A lone tryptophan sits among the mostly helical residues of this site on the target, a cytochrome c domain-containing protein. Around it, charged and polar side chains mingle with hydrophobic ones.

Target sequence: MGGSLLRAAQTTTSTTTSDQTTWSGVYTEAQAKRGEALYADKCSSCHAPDLTGLDQAPALAGNDFNTNWNDLSLNDLFERIHISMPGDKPGTLSRQEVADLVAFILQRGNFPAGQAELSTQAEALKGIKFVAKKP

Starting 90-residue minibinder: QSLYEEALRILRRIYRRYRRKIESGRASKRDRRLYEFLEFLIDLFERNRDLIQRPRLRKYAELVVEYYREGGGDEESEEEYIEKIMRVPL

Predicted structure:
């Protein structure tokens, strides 16, 4: 009797992005490969080729990195890089370049690839939670 | 509690100063980037009120309050200090 489809009204959260995590396969291997080239060109002199960091620059992989970003969104990581990196020429990376770099960072952190590229759009990125521990 | 509220109050004051600079047409590219960083940081504070859970964010709050308690506030030193904060890992 109460089985009418009035429950459709509960789907009014139209502005919410996906409920994905860093373990959901949110980048492609091709995207990460582009990010690898960008990293070698623009980032590795400060952060090291193996992402372990150097004197002034933090590691971009490993437990310390994962702990610092855990429970924040990928938009938070994305915007931090977009606004302030590279340190010697901040604000010079396009949003696509930052997305590709984040994909590479995720790949090197052993987060799984998937079938769709990591978005450049803040709303989509806010819907992806950085989860450090594998589920 | 008072560290969080004091830091956020200071950040919002600095943010409003940069906004006025932008609106007046006097803002450099550097000023606009610092404005974007302040906006990012304020938003992060507003979403993470419990600084015990966020030691790196707590560190930012300490730096902001320390700068202003030690007599900061002139424009040149403020820009240098904000850029110093930007280099601290989150």
């Amino acid at each position: 009797m109460g089985g009418s489809l009035l429950r459709a009204a509960q789907t009014t959260t139209s502005t919410t992005t996906s409920d994905q995590t860093t373990w959901s396969g949110v980048y492609t291997e091709a995207q990460a490969k582009r990010g690898e080239a960008l990293y070698a060109d623009k980032c590795s002199s400060c952060h090291a080729p193996d992402l372990t960091g150097l004197d002034q620059a933090p590691a971009l992989a490993g437990n310390d990195f994962n702990t610092n970003w855990n429970d924040l969104s990928l938009n938070d990581l994305f915007e931090r890089i977009h606004i302030s990196m590279p340190g010697d020429k901040p604000g010079t990376l396009s949003r696509q370049e930052v997305a590709d770099l984040v994909a590479f960072i995720l790949q090197r952190g052993n987060f799984p690839a998937g079938q769709a590229e990591l978005s450049t759009q803040a709303e989509a990125l806010k819907g992806i939670k950085f989860v450090a521990k594998k589920p | 509690q008072s560290l969080y509220e004091e830091a956020l109050r200071i950040l919002r004051r600095i943010y409003r100063r940069y906004r006025r600079k932008i609106e007046s047409g006097r803002a450099s590219k550097r000023d606009r980037r610092l404005y974007e960083f302040l906006e990012f940081l304020i938003d992060l504070f507003e979403r993470n009120r419990d600084l015990i859970q966020r030691p790196r964010l707590r560190k930012y709050a300490e730096l902001v309050v320390e700068y202003y308690r030690e007599g900061g506030g002139d424009e040149e030193s403020e820009e240098e200090y904000i850029e110093k904060i930007m280099r601290v890992p989150l």

All structures and binding effects here are computed rather than measured, and may be mistaken.

At the start, the binder's second helix lies against target Leu72, Asp76, Arg80, Ile83 and Pro90. Binder Arg54 and Arg56 reach target Asn70 and Asn68, while the backbone of binder Met86 and Val88 hydrogen-bonds to target Arg80. Each trial mutates the best binder so far, called the parent.

## Trial 1

Would a variant with tyrosines in place of Arg33 and Phe37 bind less well than the parent?

Yes, it is predicted to bind far less well. In the parent's second helix, Arg33 rests on target Ile83 and Pro90, and Phe37 grazes target Arg80 and Ile83. The variant has no reliable bound structure, and neither tyrosine can be blamed alone.

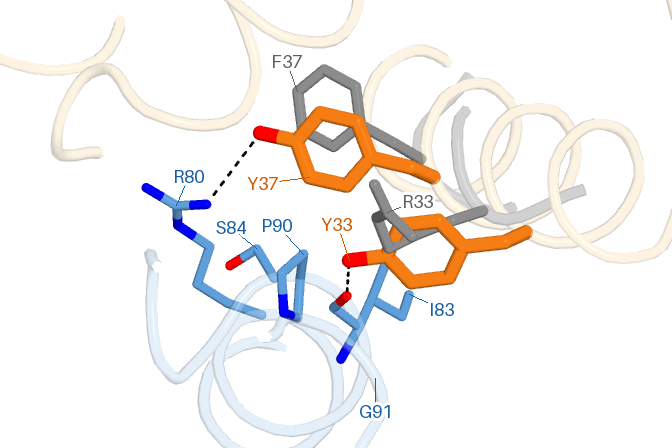
Tyrosines in place of Arg33 and Phe37, with old side chains gray, new ones orange, and target Arg80, Ile83 and Pro90 blue. Here and below, any dashes link polar atoms that lie close in one sampled model; the description keeps to bonds found in a majority of the models.

## Trial 2

Do valine in place of Phe37 and phenylalanine in place of Asn48 improve binding?

No, the prediction is a large regression. Both original contacts are light: helical Phe37 brushes target Arg80 and Ile83, and loop residue Asn48 brushes target Leu72. They do little to explain why no convincing complex emerges.

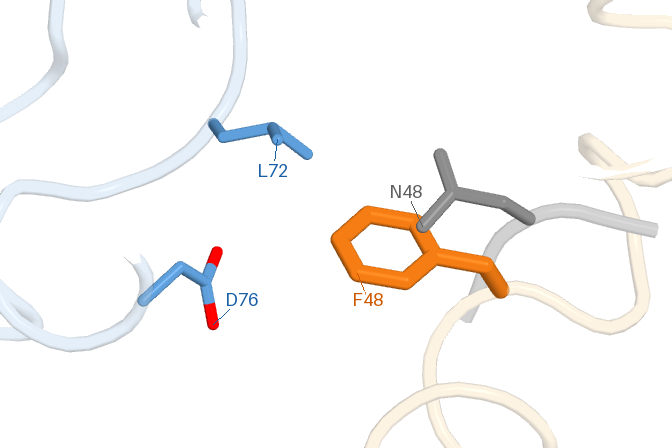
Phenylalanine in place of Asn48, with target Leu72 and Asp76.

## Trial 3

Would glutamate in place of Phe40 and glutamine in place of Arg56 disrupt binding?

Yes, modelled binding is severely disrupted. The parent's Phe40 lies across target Asp76 and Arg80, and its third-helix Arg56 meets target Asn68. The variant's placement is uncertain. Glutamate may be repelled by Asp76, though the two mutations are not separated.

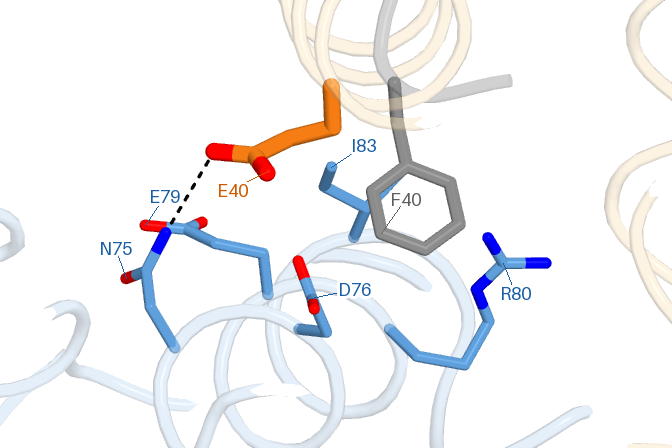
Glutamate in place of Phe40, with target Asp76, Glu79 and Arg80.

## Trial 4

Would ordering methionine in place of Arg33 and tyrosine in place of Arg47 give you a better binder?

No, it is expected to be far worse. The parent's Arg33 touches target Ile83 and Pro90, and Arg47, along the same helix, forms a salt bridge with target Asp76. Neutral tyrosine cannot supply that bridge, which may partly explain why the variant finds no dependable fit.

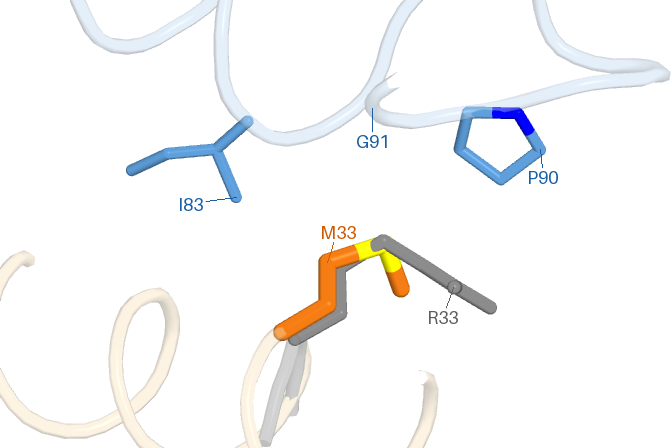
Methionine in place of Arg33, laid onto the parent's pose, with target Ile83 and Pro90.

## Trial 5

Which way does affinity move with arginine in place of Leu44 and glutamine in place of Arg56?

Sharply downward, by prediction. In the parent, second-helix Leu44 meets target Leu72, and Arg56 meets target Asn68. No trustworthy complex results. Putting a charge into a leucine pairing is a plausible cost, but the glutamine may contribute.

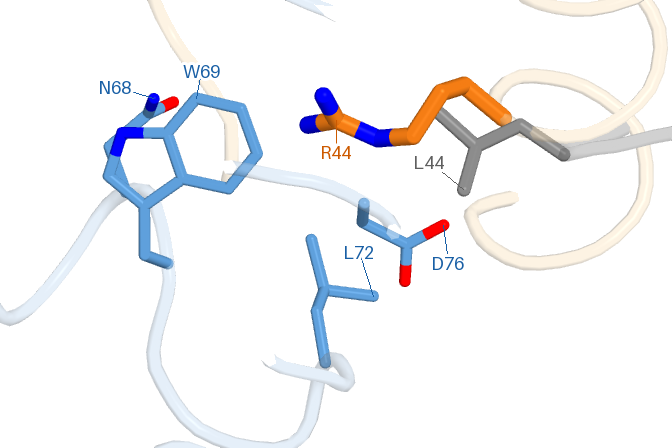
Arginine in place of Leu44, with target Trp69, Leu72 and Asp76.

## Trial 6

How does methionine in place of Val88 compare with the parent?

It probably matches the parent in predicted binding, and is not kept. Either residue in this tail position hydrogen-bonds to target Arg80 through its backbone, which may explain the tolerance.

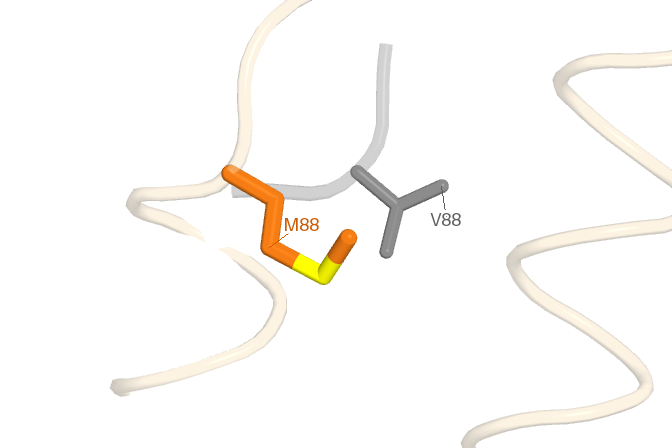
Methionine in place of Val88, with no target residue close enough to draw.

## Trial 7

Would a variant with lysine in place of Arg56 bind less well?

No, it is predicted to bind about as well, and the parent stays. Both side chains are long and positive, and both lean on target Asn68, so little appears to change.

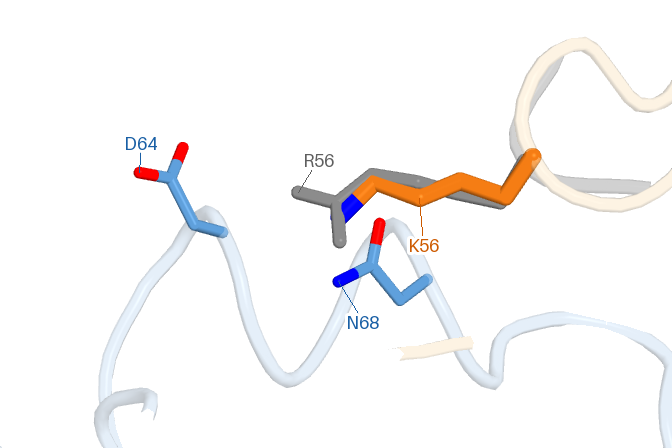
Lysine in place of Arg56, with target Asp64 and Asn68.

## Trial 8

Does valine in place of Phe40 improve binding?

No, the computed result is a large regression. The parent's ring covers target Asp76 and Arg80, whereas the variant cannot be placed reliably. Since this mutation stands alone, it suggests that position 40 needs more reach and surface than valine offers.

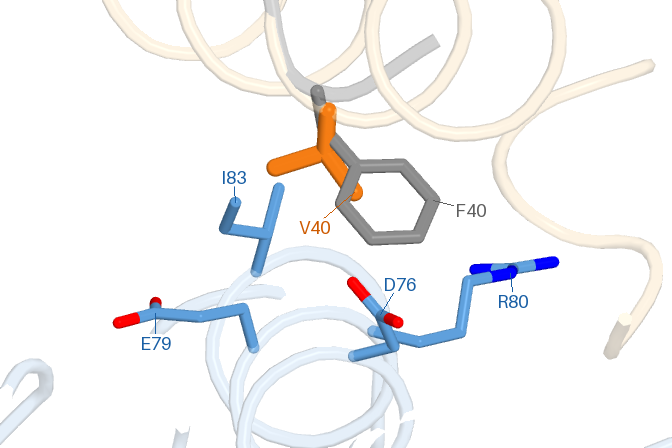
Valine in place of Phe40, with target Asp76, Glu79, Arg80 and Ile83.

## Trial 9

Would leucine in place of Arg56 disrupt binding?

No, it enhances predicted binding, and this variant becomes the parent. Leucine retains the contact with target Asn68 and adds target Trp69, whose ring probably suits a compact hydrophobic neighbour better than arginine or lysine.

Elsewhere, binder Arg54 gains a salt bridge with target Asp71, and binder Leu44 and Leu90 reach target Asp76 and Phe65, respectively. Binder Arg33 leaves target Ile83.

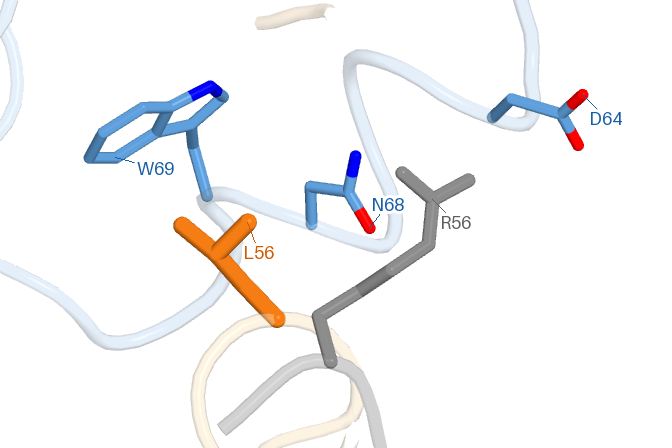
Leucine in place of Arg56, with target Asn68 and Trp69.

## Trial 10

Would ordering histidine in place of Arg54 and arginine in place of Val88 give you a better binder?

Yes, a better one is expected, and both mutations carry forward. At loop position 54, histidine gives up the salt bridge with target Asp71, but hydrogen-bonds to the backbone of target Asn68 and Asn70 and nestles against Asn68 and Leu72. Binder Arg88 keeps the backbone bond to target Arg80, while binder Leu90 loses target Phe65. The new hydrogen bonds may help, but neither mutation is tested alone.

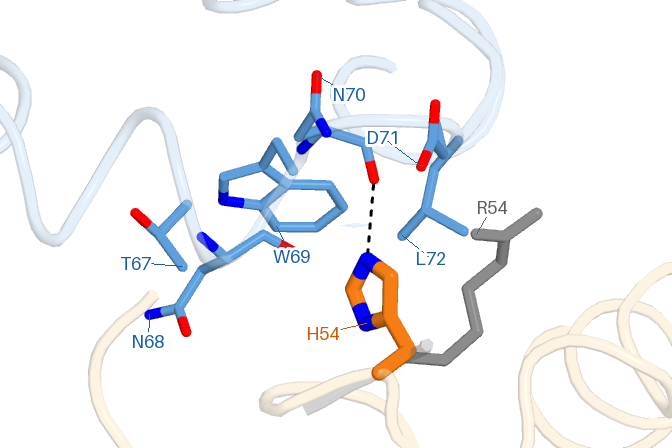
Histidine in place of Arg54, with target Asn68, Asn70, Asp71 and Leu72.

## Trial 11

Which way does affinity move with phenylalanine in place of Leu44?

Computed affinity falls steeply. Like leucine, the ring touches target Leu72 and Asp76, but binder Pro55 and Leu56 lose target Thr67 and Asn68, and binder Arg47 approaches the like-charged target Lys126. The extra bulk may shift the binder, outweighing a new hydrogen bond from its Asn48 to target Asp76.

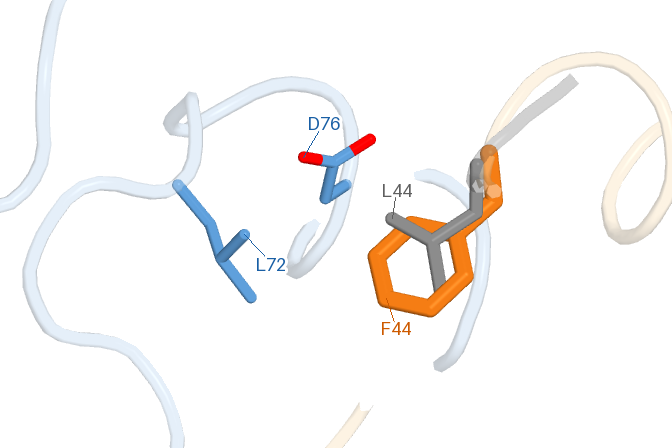
Phenylalanine in place of Leu44, with target Leu72 and Asp76.

## Trial 12

How do phenylalanine in place of Leu56 and arginine in place of Tyr60 affect the binder?

The variant is predicted to underperform the parent badly. In the parent's third helix, Leu56 sits against target Asn68 and Trp69, and Tyr60 hydrogen-bonds to target Arg80. Crowding at 56 or repulsion from Arg80 could be responsible, but there is no credible bound structure to tell them apart.

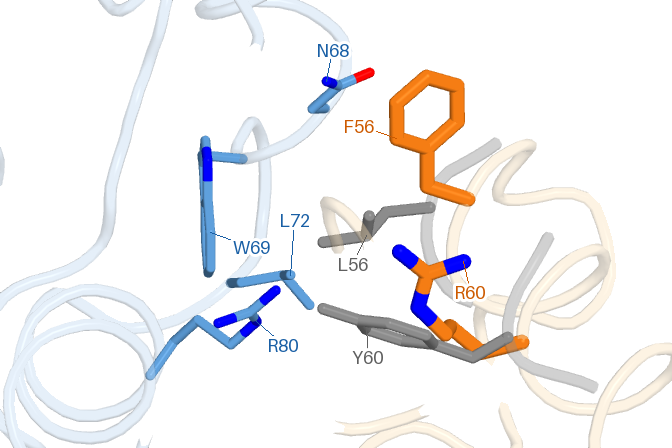
Phenylalanine in place of Leu56 and arginine in place of Tyr60, with target Asn68, Trp69 and Arg80.

## Trial 13

Would a variant with arginine in place of Leu51 bind less well?

Yes, less well in the prediction. This loop leucine only skims target Asp71 and Leu72. Arginine lies against Asp71 and hydrogen-bonds to its backbone, and binder Phe37 gains target Arg80. However, binder His54 loses its bond to the backbone of target Asn68, possibly an unfavorable trade in this parent.

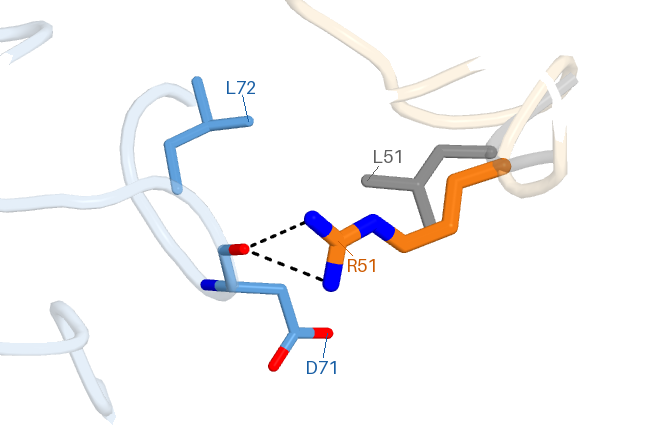
Arginine in place of Leu51, with target Asp71 and Leu72.

## Trial 14

Do valine in place of Phe37 and asparagine in place of Pro89 improve binding?

No, modelled binding regresses greatly. Valine scarcely reaches target Ile83, where phenylalanine rests. In the tail, proline's fit against target Gln56, Ala57 and Pro58 gives way to faint contact with target Pro58 and Arg80, and binder Arg88 loses its backbone bond to Arg80. Loosening at either place could account for the decline.

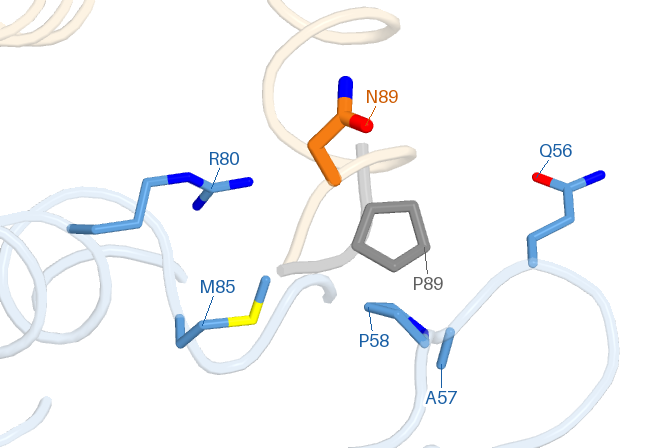
Asparagine in place of Pro89, with target Gln56, Ala57, Pro58 and Arg80.

## Trial 15

Would tryptophan in place of Phe37 and phenylalanine in place of Leu90 disrupt binding?

Yes, predicted binding is weakened. Tryptophan keeps target Ile83, bonds to its backbone, and adds target Ser84 and Pro90. The binder's terminal residue, however, exchanges packing against target Leu60, Arg80 and Ile81 for a hydrogen bond from its backbone to target Asn68. That lost packing may outweigh the gains.

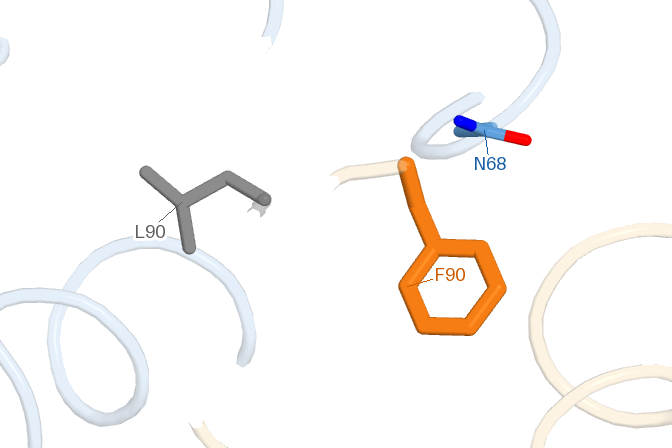
Phenylalanine in place of Leu90, with target Asn68 and the parent laid onto the new pose.

## Trial 16

Would ordering lysine in place of Leu44 and phenylalanine in place of His54 give you a better binder?

No, a far worse one is expected. Lysine puts a charge where leucine meets target Leu72 and Asp76, and phenylalanine's ring cannot reproduce histidine's hydrogen bonds to target Asn68 and Asn70. Either could explain why the variant's position on the target is unresolved.

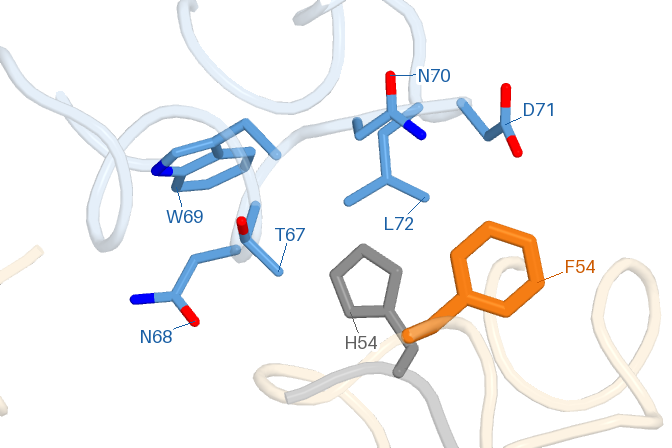
Phenylalanine in place of His54, with target Asn68, Asn70 and Leu72.

## Trial 17

Which way does affinity move with phenylalanine in place of Arg33?

Downward, according to the prediction. Both side chains contact target Pro90, so the local contacts offer no explanation. Farther away, binder Arg87 loses a hydrogen bond to the backbone of target Gly87, which may contribute.

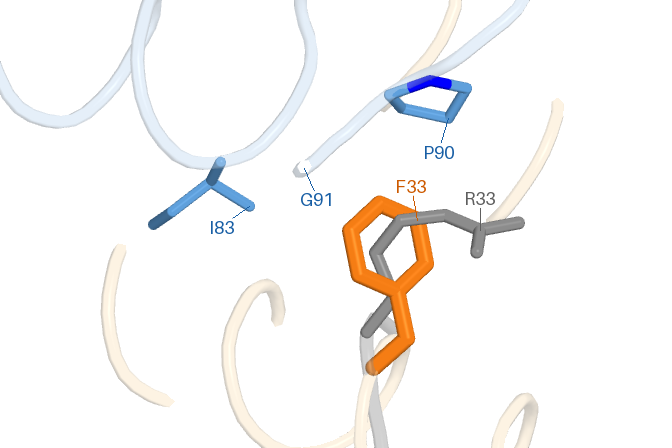
Phenylalanine in place of Arg33, with target Ile83 and Pro90.

## Trial 18

How do isoleucine in place of Arg33 and tryptophan in place of Phe40 affect the binder?

The variant probably outperforms the parent in predicted binding, and both mutations are kept. Isoleucine preserves the contact with target Pro90. Tryptophan covers target Asp76, Glu79, Arg80 and Ile83 as phenylalanine does, but also reaches target Trp69 and hydrogen-bonds to the backbone of Asp76. Binder Phe37 loses Ile83. A larger ring with a hydrogen-bond donor seems to suit this patch, although the credit belongs to the pair.

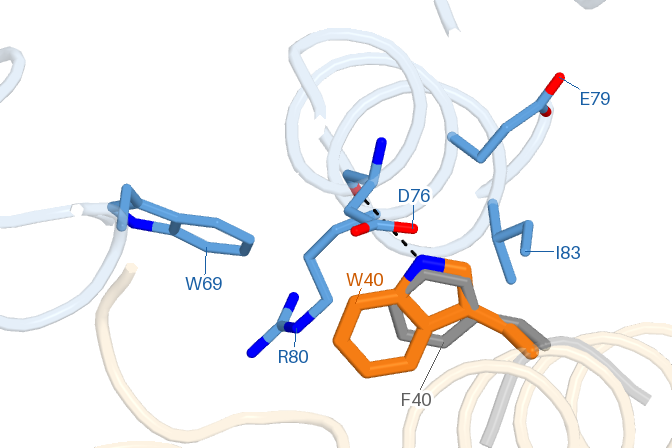
Tryptophan in place of Phe40, with target Trp69, Asp76, Glu79, Arg80 and Ile83.

## Trial 19

Would arginine in place of Leu51 make this parent bind less well?

No, it is predicted to bind about as well, and leucine stays. As in trial 13, light contact with target Asp71 and Leu72 becomes packing and a hydrogen bond at Asp71, while binder His54 loses its bond to target Asn68. The contacts do not explain why the same exchange is now neutral.

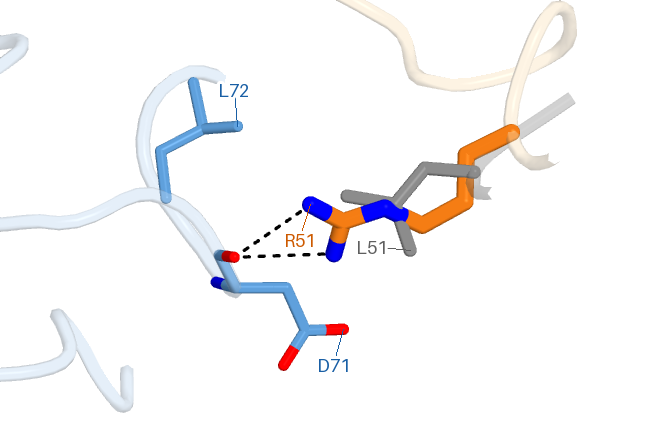
Arginine in place of Leu51, with target Asp71 and Leu72.

## The resulting design

The best design comes from trial 18 and carries Ile33, Trp40, His54, Leu56 and Arg88. It is predicted to bind far better than the starting design, with a confidently modelled interface.

Final sequence: QSLYEEALRILRRIYRRYRRKIESGRASKRDRILYEFLEWLIDLFERNRDLIQHPLLRKYAELVVEYYREGGGDEESEEEYIEKIMRRPL

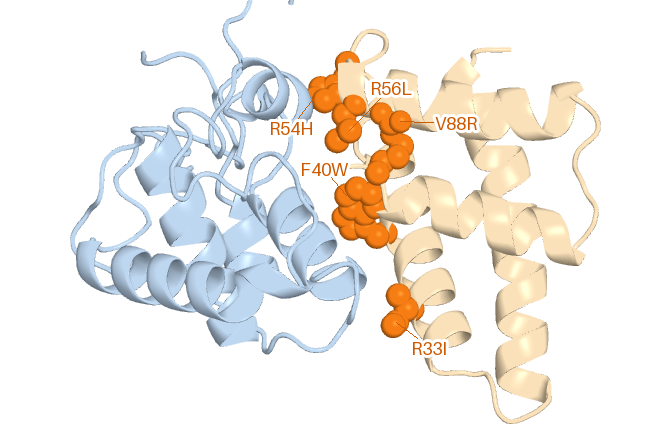
The whole final complex, with the target pale blue, the binder pale orange, and side chains that differ from the start as orange spheres.

## What this target wants

The predictions favor a large aromatic at binder position 40, with tryptophan, alongside isoleucine at 33, spanning target Trp69 and the helix from Asp76 to Ile83. They favor leucine at 56 against target Trp69 and leucine at 44 against target Leu72. The best design also offers histidine at 54 to the target's backbone, arginine at 47 to target Asp76, and tyrosine at 60 to target Arg80. Its tail holds Arg80 through backbone bonds, tolerates several side chains at 88, and retains Pro89 and Leu90.

The clearest things to avoid, each tested alone, are valine at 40 and phenylalanine at 44 or 33, while arginine at 51 brings no predicted gain. Paired mutations argue less firmly against a negative charge at 40, a positive charge at 44 or 60, and replacing binder Phe37, Arg47, Pro89 or Leu90.